A histidine set among leucines and valines was the most distinctive residue of the site, a largely helical surface on a hemerythrin HHE cation binding domain-containing protein from Actinomycetota. The starting design was an 88-residue minibinder.

Target sequence: MGEGRTLIMVHKHLRQELRQIRDAVDEVAAGRRPAEDARSLISHMTIRQNYWTLGGFCASYCRVLTLHHSLEDQVFPGLAGHEPALGPVIEKLSREHEVIADVITGLDTALTRLLSDETGFDDVRDQVALLDRLLTSHLDYEESQLVEPLGRLGY

Starting binder sequence: NKIKKIIKKLKKAAKKLKKDPDNKKLRKEFRKLAEEFFDQAALDIFKEFVEKAKKSKDDFIQLLRLIFLFTIELLELFFGEYRNFRNQ

That histidine, target H68, hydrogen-bonded to T71 in the binder's third helix, which made most of the initial contacts. All structures and binding outcomes here came from computation, and none was measured. Each mutant carried swaps in the binder and was compared with the working design, the best up to that point.

## Mutant 1

Swapping E to A at position 35, F to L at 38 and F to Y at 46 was predicted to be very harmful. In helix 2, E35 had grazed target R63, F38 had packed against target R63 and L67, and F46 against target L71 and Q74. The mutant had no reliable pose, and no single swap could be blamed.

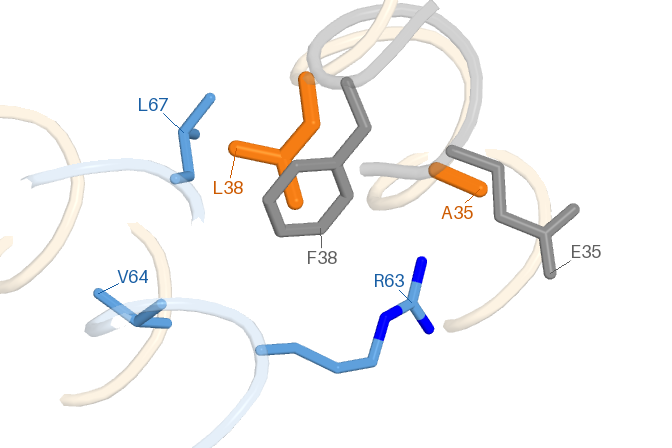
Binder swaps F38L and E35A on the earlier pose, near target R63, V64 and L67, with old side chains gray, new ones orange and target residues blue. Throughout, dashed lines are the polar contacts of just the one model drawn; a bond that most other predictions lack is treated as absent in the text.

## Mutant 2

F to W at position 78 was predicted to be harmful. Both rings, on helix 3, lay against target S60 and V64, so the added bulk found no new partner. Binder F37 also lost target L67, though other contacts formed and the cause remained unclear.

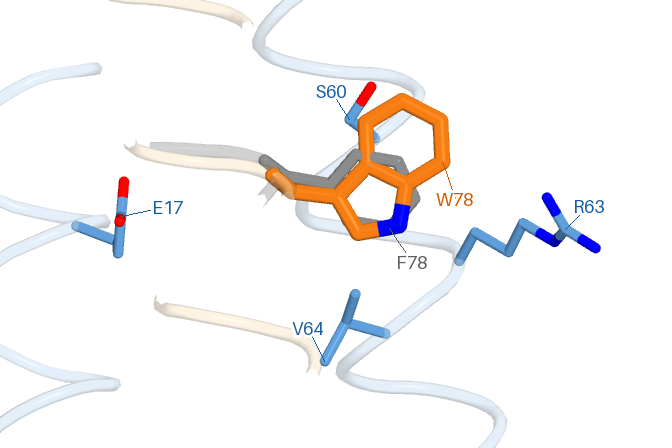
F78W beside target S60, R63 and V64.

## Mutant 3

Swapping L to F at position 63 was predicted to be severely harmful. The leucine, in helix 3, had rested on target V75, and the mutant could not be placed with confidence. A rigid ring may have been too bulky there.

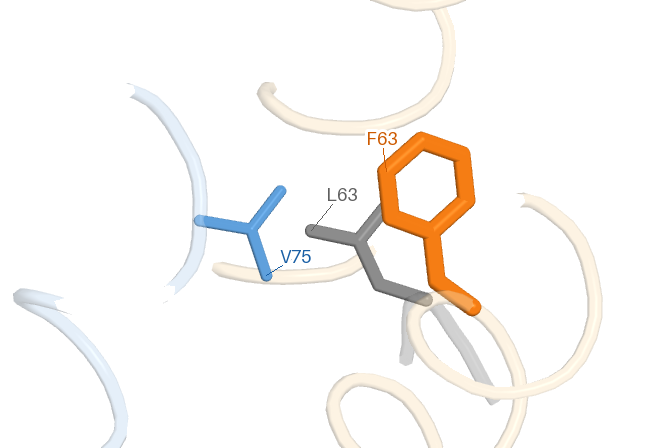
L63F beside target V75.

## Mutant 4

V to Y at position 50 with F to Y at 68 was predicted to be harmful. Position 50, in helix 2, lost its hold on target V75. In helix 3, Y68 kept most of the phenylalanine's packing, reached target Y155 and hydrogen-bonded to target E72. That bond did not rescue the pair.

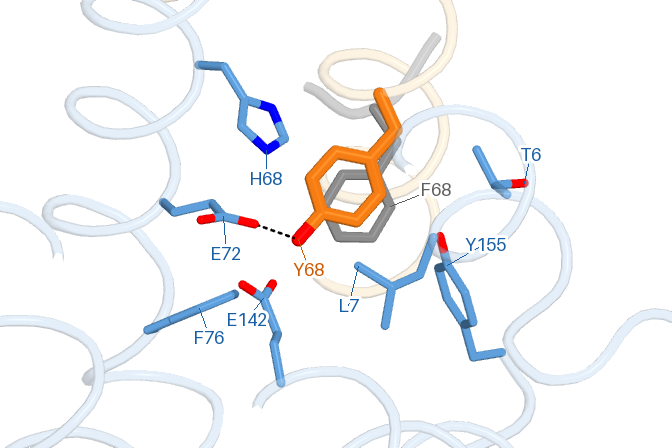
F68Y among target T6, L7, H68, E72, F76 and Y155.

## Mutant 5

K to P at position 57, I to V at 72 and L to A at 77 together were predicted to be harmful. In the loop before helix 3, K57 had hydrogen-bonded to the backbone of target L153, which proline cannot do. V72 still touched target M9, V10 and H13, and position 77 had no stable partner either way. The lost bond was one plausible cause.

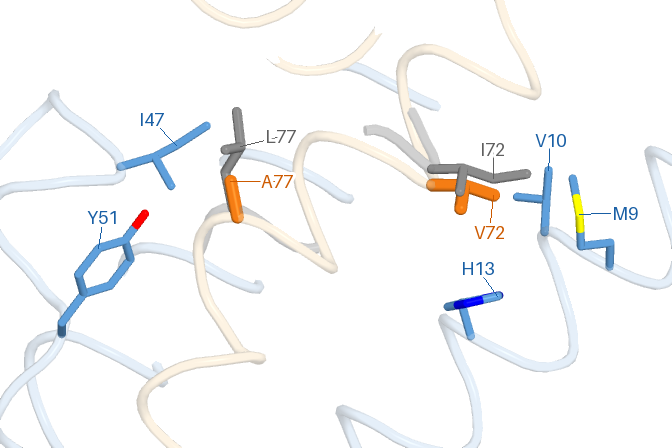
I72V and L77A, with target M9, V10 and H13.

## Mutant 6

F to L at position 38, F to H at 68 and L to I at 75 were predicted to be helpful, and this mutant became the working design. Binder H68 gave up much of the phenylalanine's packing but hydrogen-bonded to target E72 and Y155, suggesting that a compact polar ring suited this partly polar pocket. L38 only brushed target L67, while I75 kept target H13, L14, E17 and V64 but lost Y61. The swaps' contributions could not be separated.

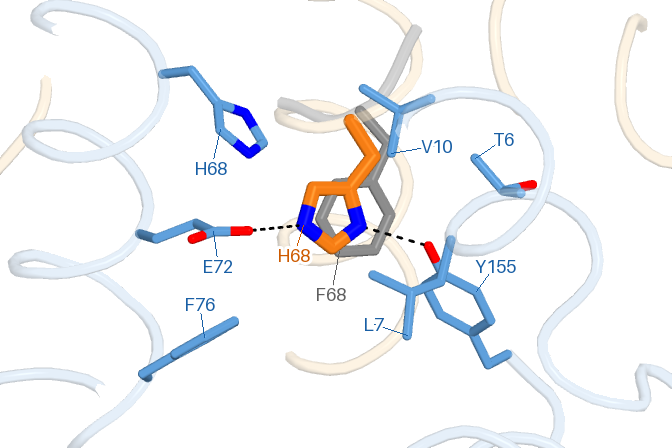
F68H among target V10, H68, E72, F76 and Y155.

## Mutant 7

I to P at position 61 was predicted to be helpful and was carried forward. The proline kept target L153 and Y155 and added L79. The pose shifted, and binder F46 left the target. Proline is well tolerated at the start of a helix, and may have steadied helix 3 while fitting this hydrophobic patch.

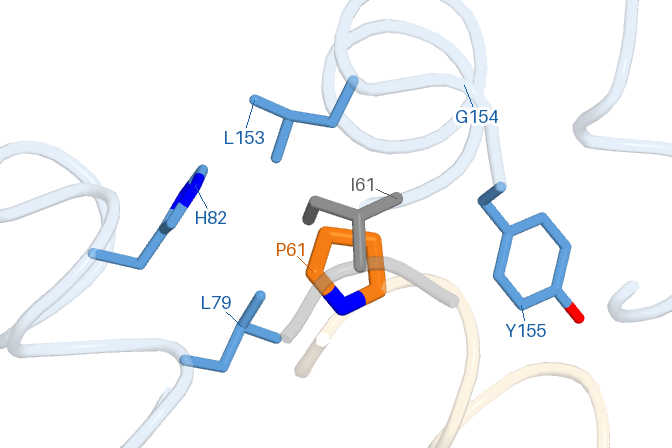
I61P beside target L79, L153 and Y155.

## Mutant 8

R to V at position 86 was predicted to be strongly harmful. The arginine, at the far end of helix 3, had no stable partner in the working design, whereas valine packed against target T53. The binder moved, losing contacts at its L63, H68 and F70 and gaining others. The local contacts did not explain the decline.

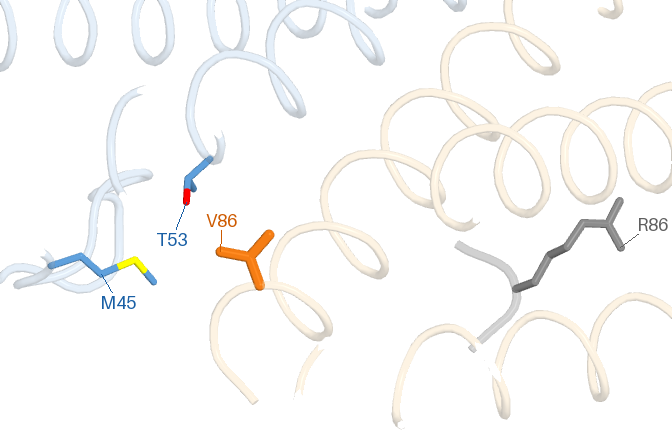
R86V near target M45 and T53, with the old binder overlaid on the new pose.

## Mutant 9

F to Y at position 49 with R to V at 86 was predicted to be very helpful, and both swaps entered the working design. V86 again met target T53, while position 49, in helix 2, lost target L71 and found no lasting replacement. In the shifted pose, binder R27 packed against target W52 and binder E35 formed a salt bridge with target R63.

Only Y49 distinguished this mutant from the previous one, so it made the difference when V86 was present. It probably acted indirectly, through the placement of helix 2.

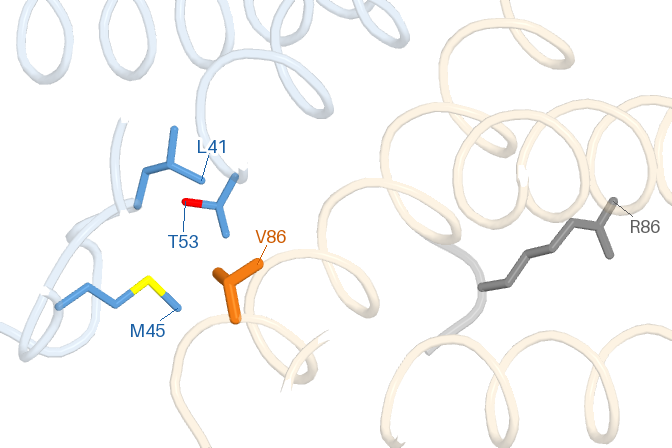
R86V near target L41, M45 and T53, with the old binder overlaid on the new pose.

## Mutant 10

D to S at position 22, P to V at 61 and L to I at 64 were predicted to be very harmful. D22, in the loop after helix 1, had formed a salt bridge with target R48, which neutral serine lost. V61 kept target L153 and Y155, but I64 no longer reached target F76. Binder R27 also left target W52, so the losses spanned both ends of the interface.

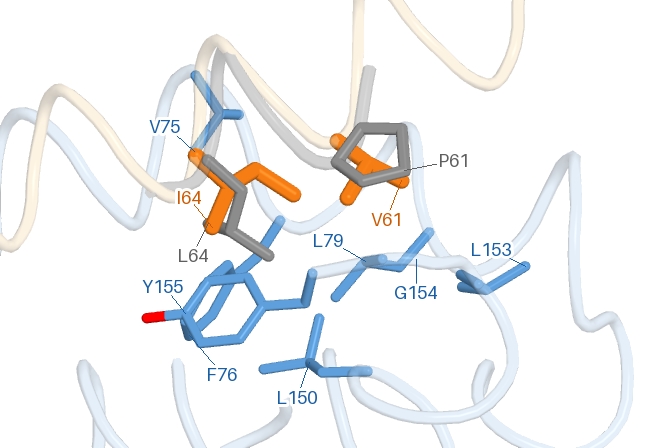
L64I and P61V near target V75, F76, L79, L153 and Y155.

## Mutant 11

Pairing D to S at position 22 with R to F at 31 was predicted to be severely harmful. R31, in helix 2, had packed against target L111 and L115 and hydrogen-bonded to the L111 backbone, a bond phenylalanine's side chain cannot make. Neither new residue held the target, and the pose moved.

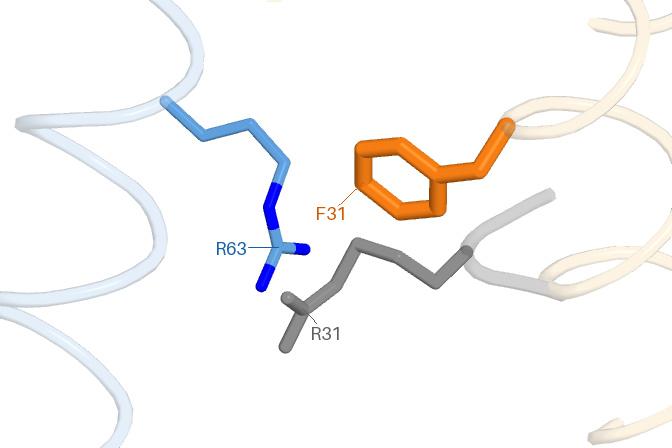
R31F and target R63, with the old binder overlaid on the new pose.

## Mutant 12

R to F at position 31, F to P at 60 and P to V at 61 were predicted to be strongly harmful. Here F31 packed against target W52, G55, G56 and L115, but the bond to target L111 was gone. P60 lost target V75, while V61 kept its partners. The new aromatic packing evidently did not offset the combined losses.

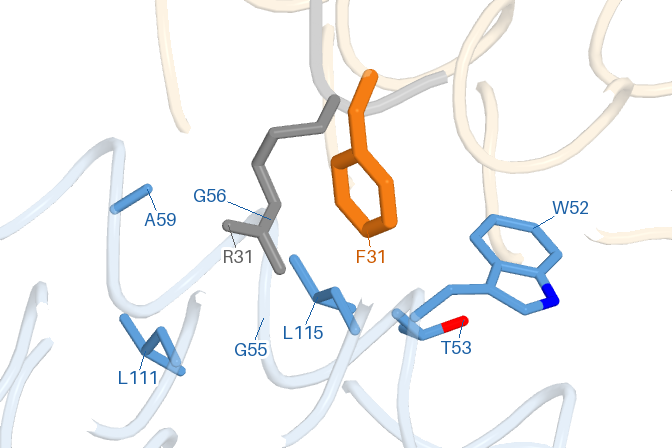
R31F among target W52, G55, G56, L111 and L115.

## Mutant 13

D to S at position 22, E to N at 35 and L to I at 64 were predicted to be very harmful. Neutral residues broke the salt bridges to target R48 and R63. In a shifted pose, I64 left the patch around target V75 for target E3, T6 and L150. The lost charges may have loosened the binder.

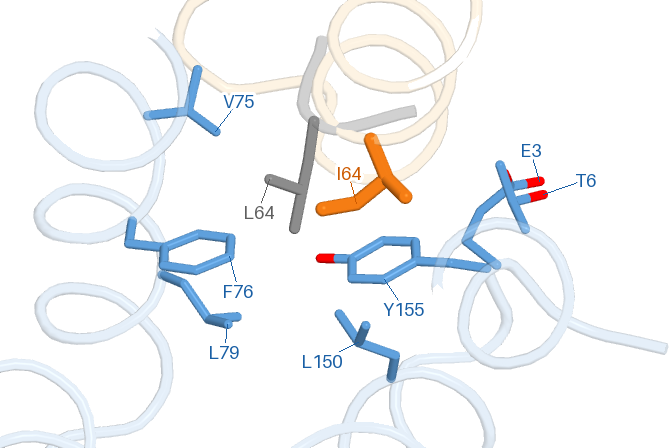
L64I with target E3, T6, V75, F76 and L150.

## Mutant 14

A to V at position 14, R to K at 27 and R to F at 31 were predicted to be severely harmful. Position 14, in helix 1, had no lasting target contact before or after. R27 had packed against target W52 and L115, hydrogen-bonded to the L115 backbone and paired with target E118. In the new pose neither K27 nor F31 engaged the target, so keeping the charge at 27 was not enough in this combination.

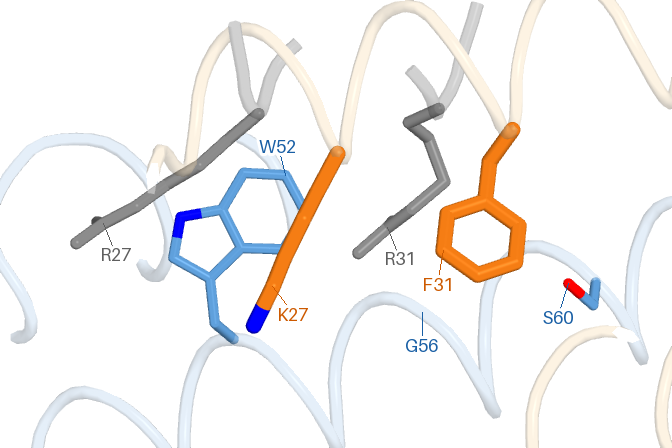
R31F and R27K near target W52, G56 and S60, with the old binder overlaid on the new pose.

## Mutant 15

D to S at position 22 with F to P at 60 was predicted to be strongly harmful. The bridge to target R48 again disappeared, and the small proline gave up target V75 and G78 while gaining Y155. The binder shifted, and its L17 and R27 left target W52. Either swap could have been responsible.

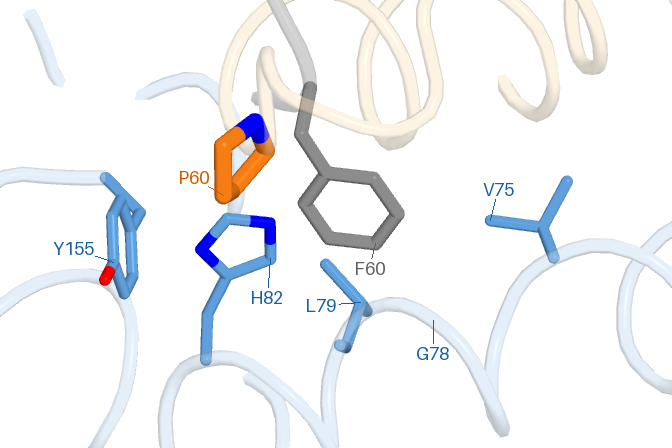
F60P near target V75, G78, L79, H82 and Y155.

## Mutant 16

P to T at position 21 with R to Q at 83 was predicted to be harmful. In the loop, T21 preserved the packing against target Q49 and the backbone hydrogen bond to target W52. In helix 3, Q83 traded a salt bridge with target E17 and packing against target F57 for a hydrogen bond to target Q20. That exchange or a more flexible loop could explain the result.

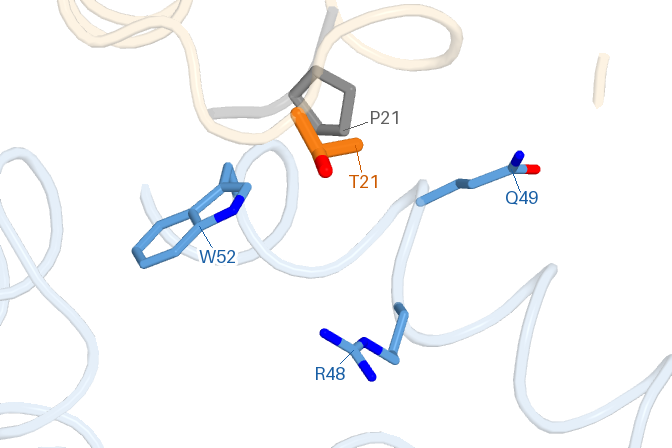
P21T beside target R48, Q49 and W52.

## Mutant 17

E to Q at position 35 was predicted to be very harmful. Glutamine, similar in size but neutral, lost the salt bridge and only grazed target R63. The pose shifted, and binder L17 and R27 came away from target W52. This lone swap suggested that the charge helped hold the whole arrangement.

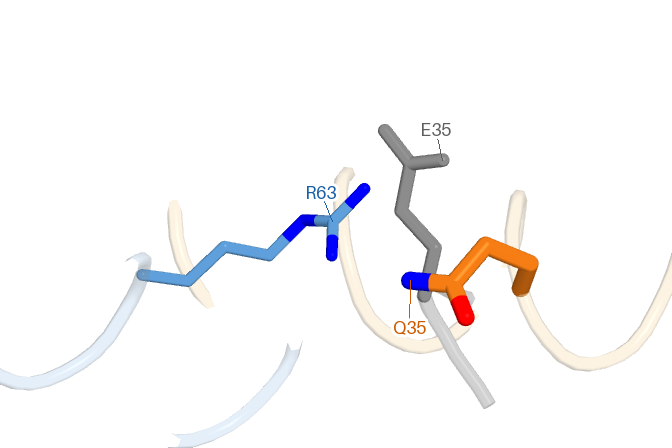
E35Q beside target R63.

## The final design and the target's preferences

Mutant 9 was the best overall, with a confidently modelled interface and much better predicted binding than the start. It carried L38, Y49, P61, H68, I75 and V86.

Final binder sequence: NKIKKIIKKLKKAAKKLKKDPDNKKLRKEFRKLAEEFLDQAALDIFKEYVEKAKKSKDDFPQLLRLIHLFTIELIELFFGEYRNFVNQ

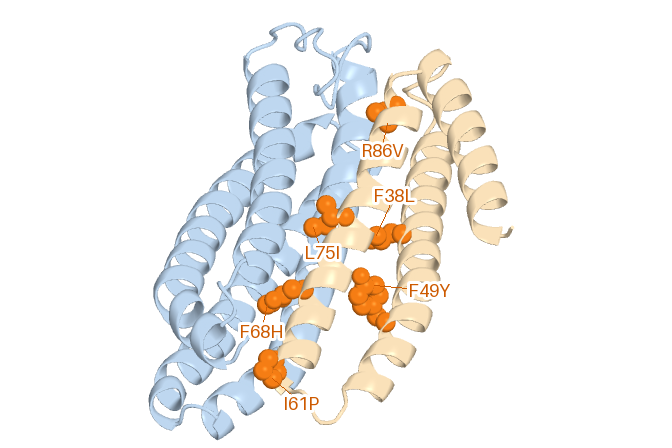
The final complex, with the target pale blue, the binder pale orange and side chains that differ from the start as orange spheres.

The predictions favored a largely hydrophobic helix 3, with binder F60, P61, L64 and I67 covering the patch around target V75, L79 and Y155, and I72 and I75 lying by target H13. Polar residues sat among them: binder H68 bonded to target E72 and Y155, T71 to target H68, and R83 to target E17. Larger rings at binder positions 63 and 78 were disfavored, and V86 was favored only alongside Y49.

Beyond that helix, the predictions favored charged side chains, most clearly an acid at binder position 35 facing target R63. They also supported keeping binder D22 against target R48, and R27 and R31 reaching the backbone of target L115 and L111, although those positions changed only in combinations. Neutralizing these charges, or moving the binder off target W52, went with much poorer predicted binding.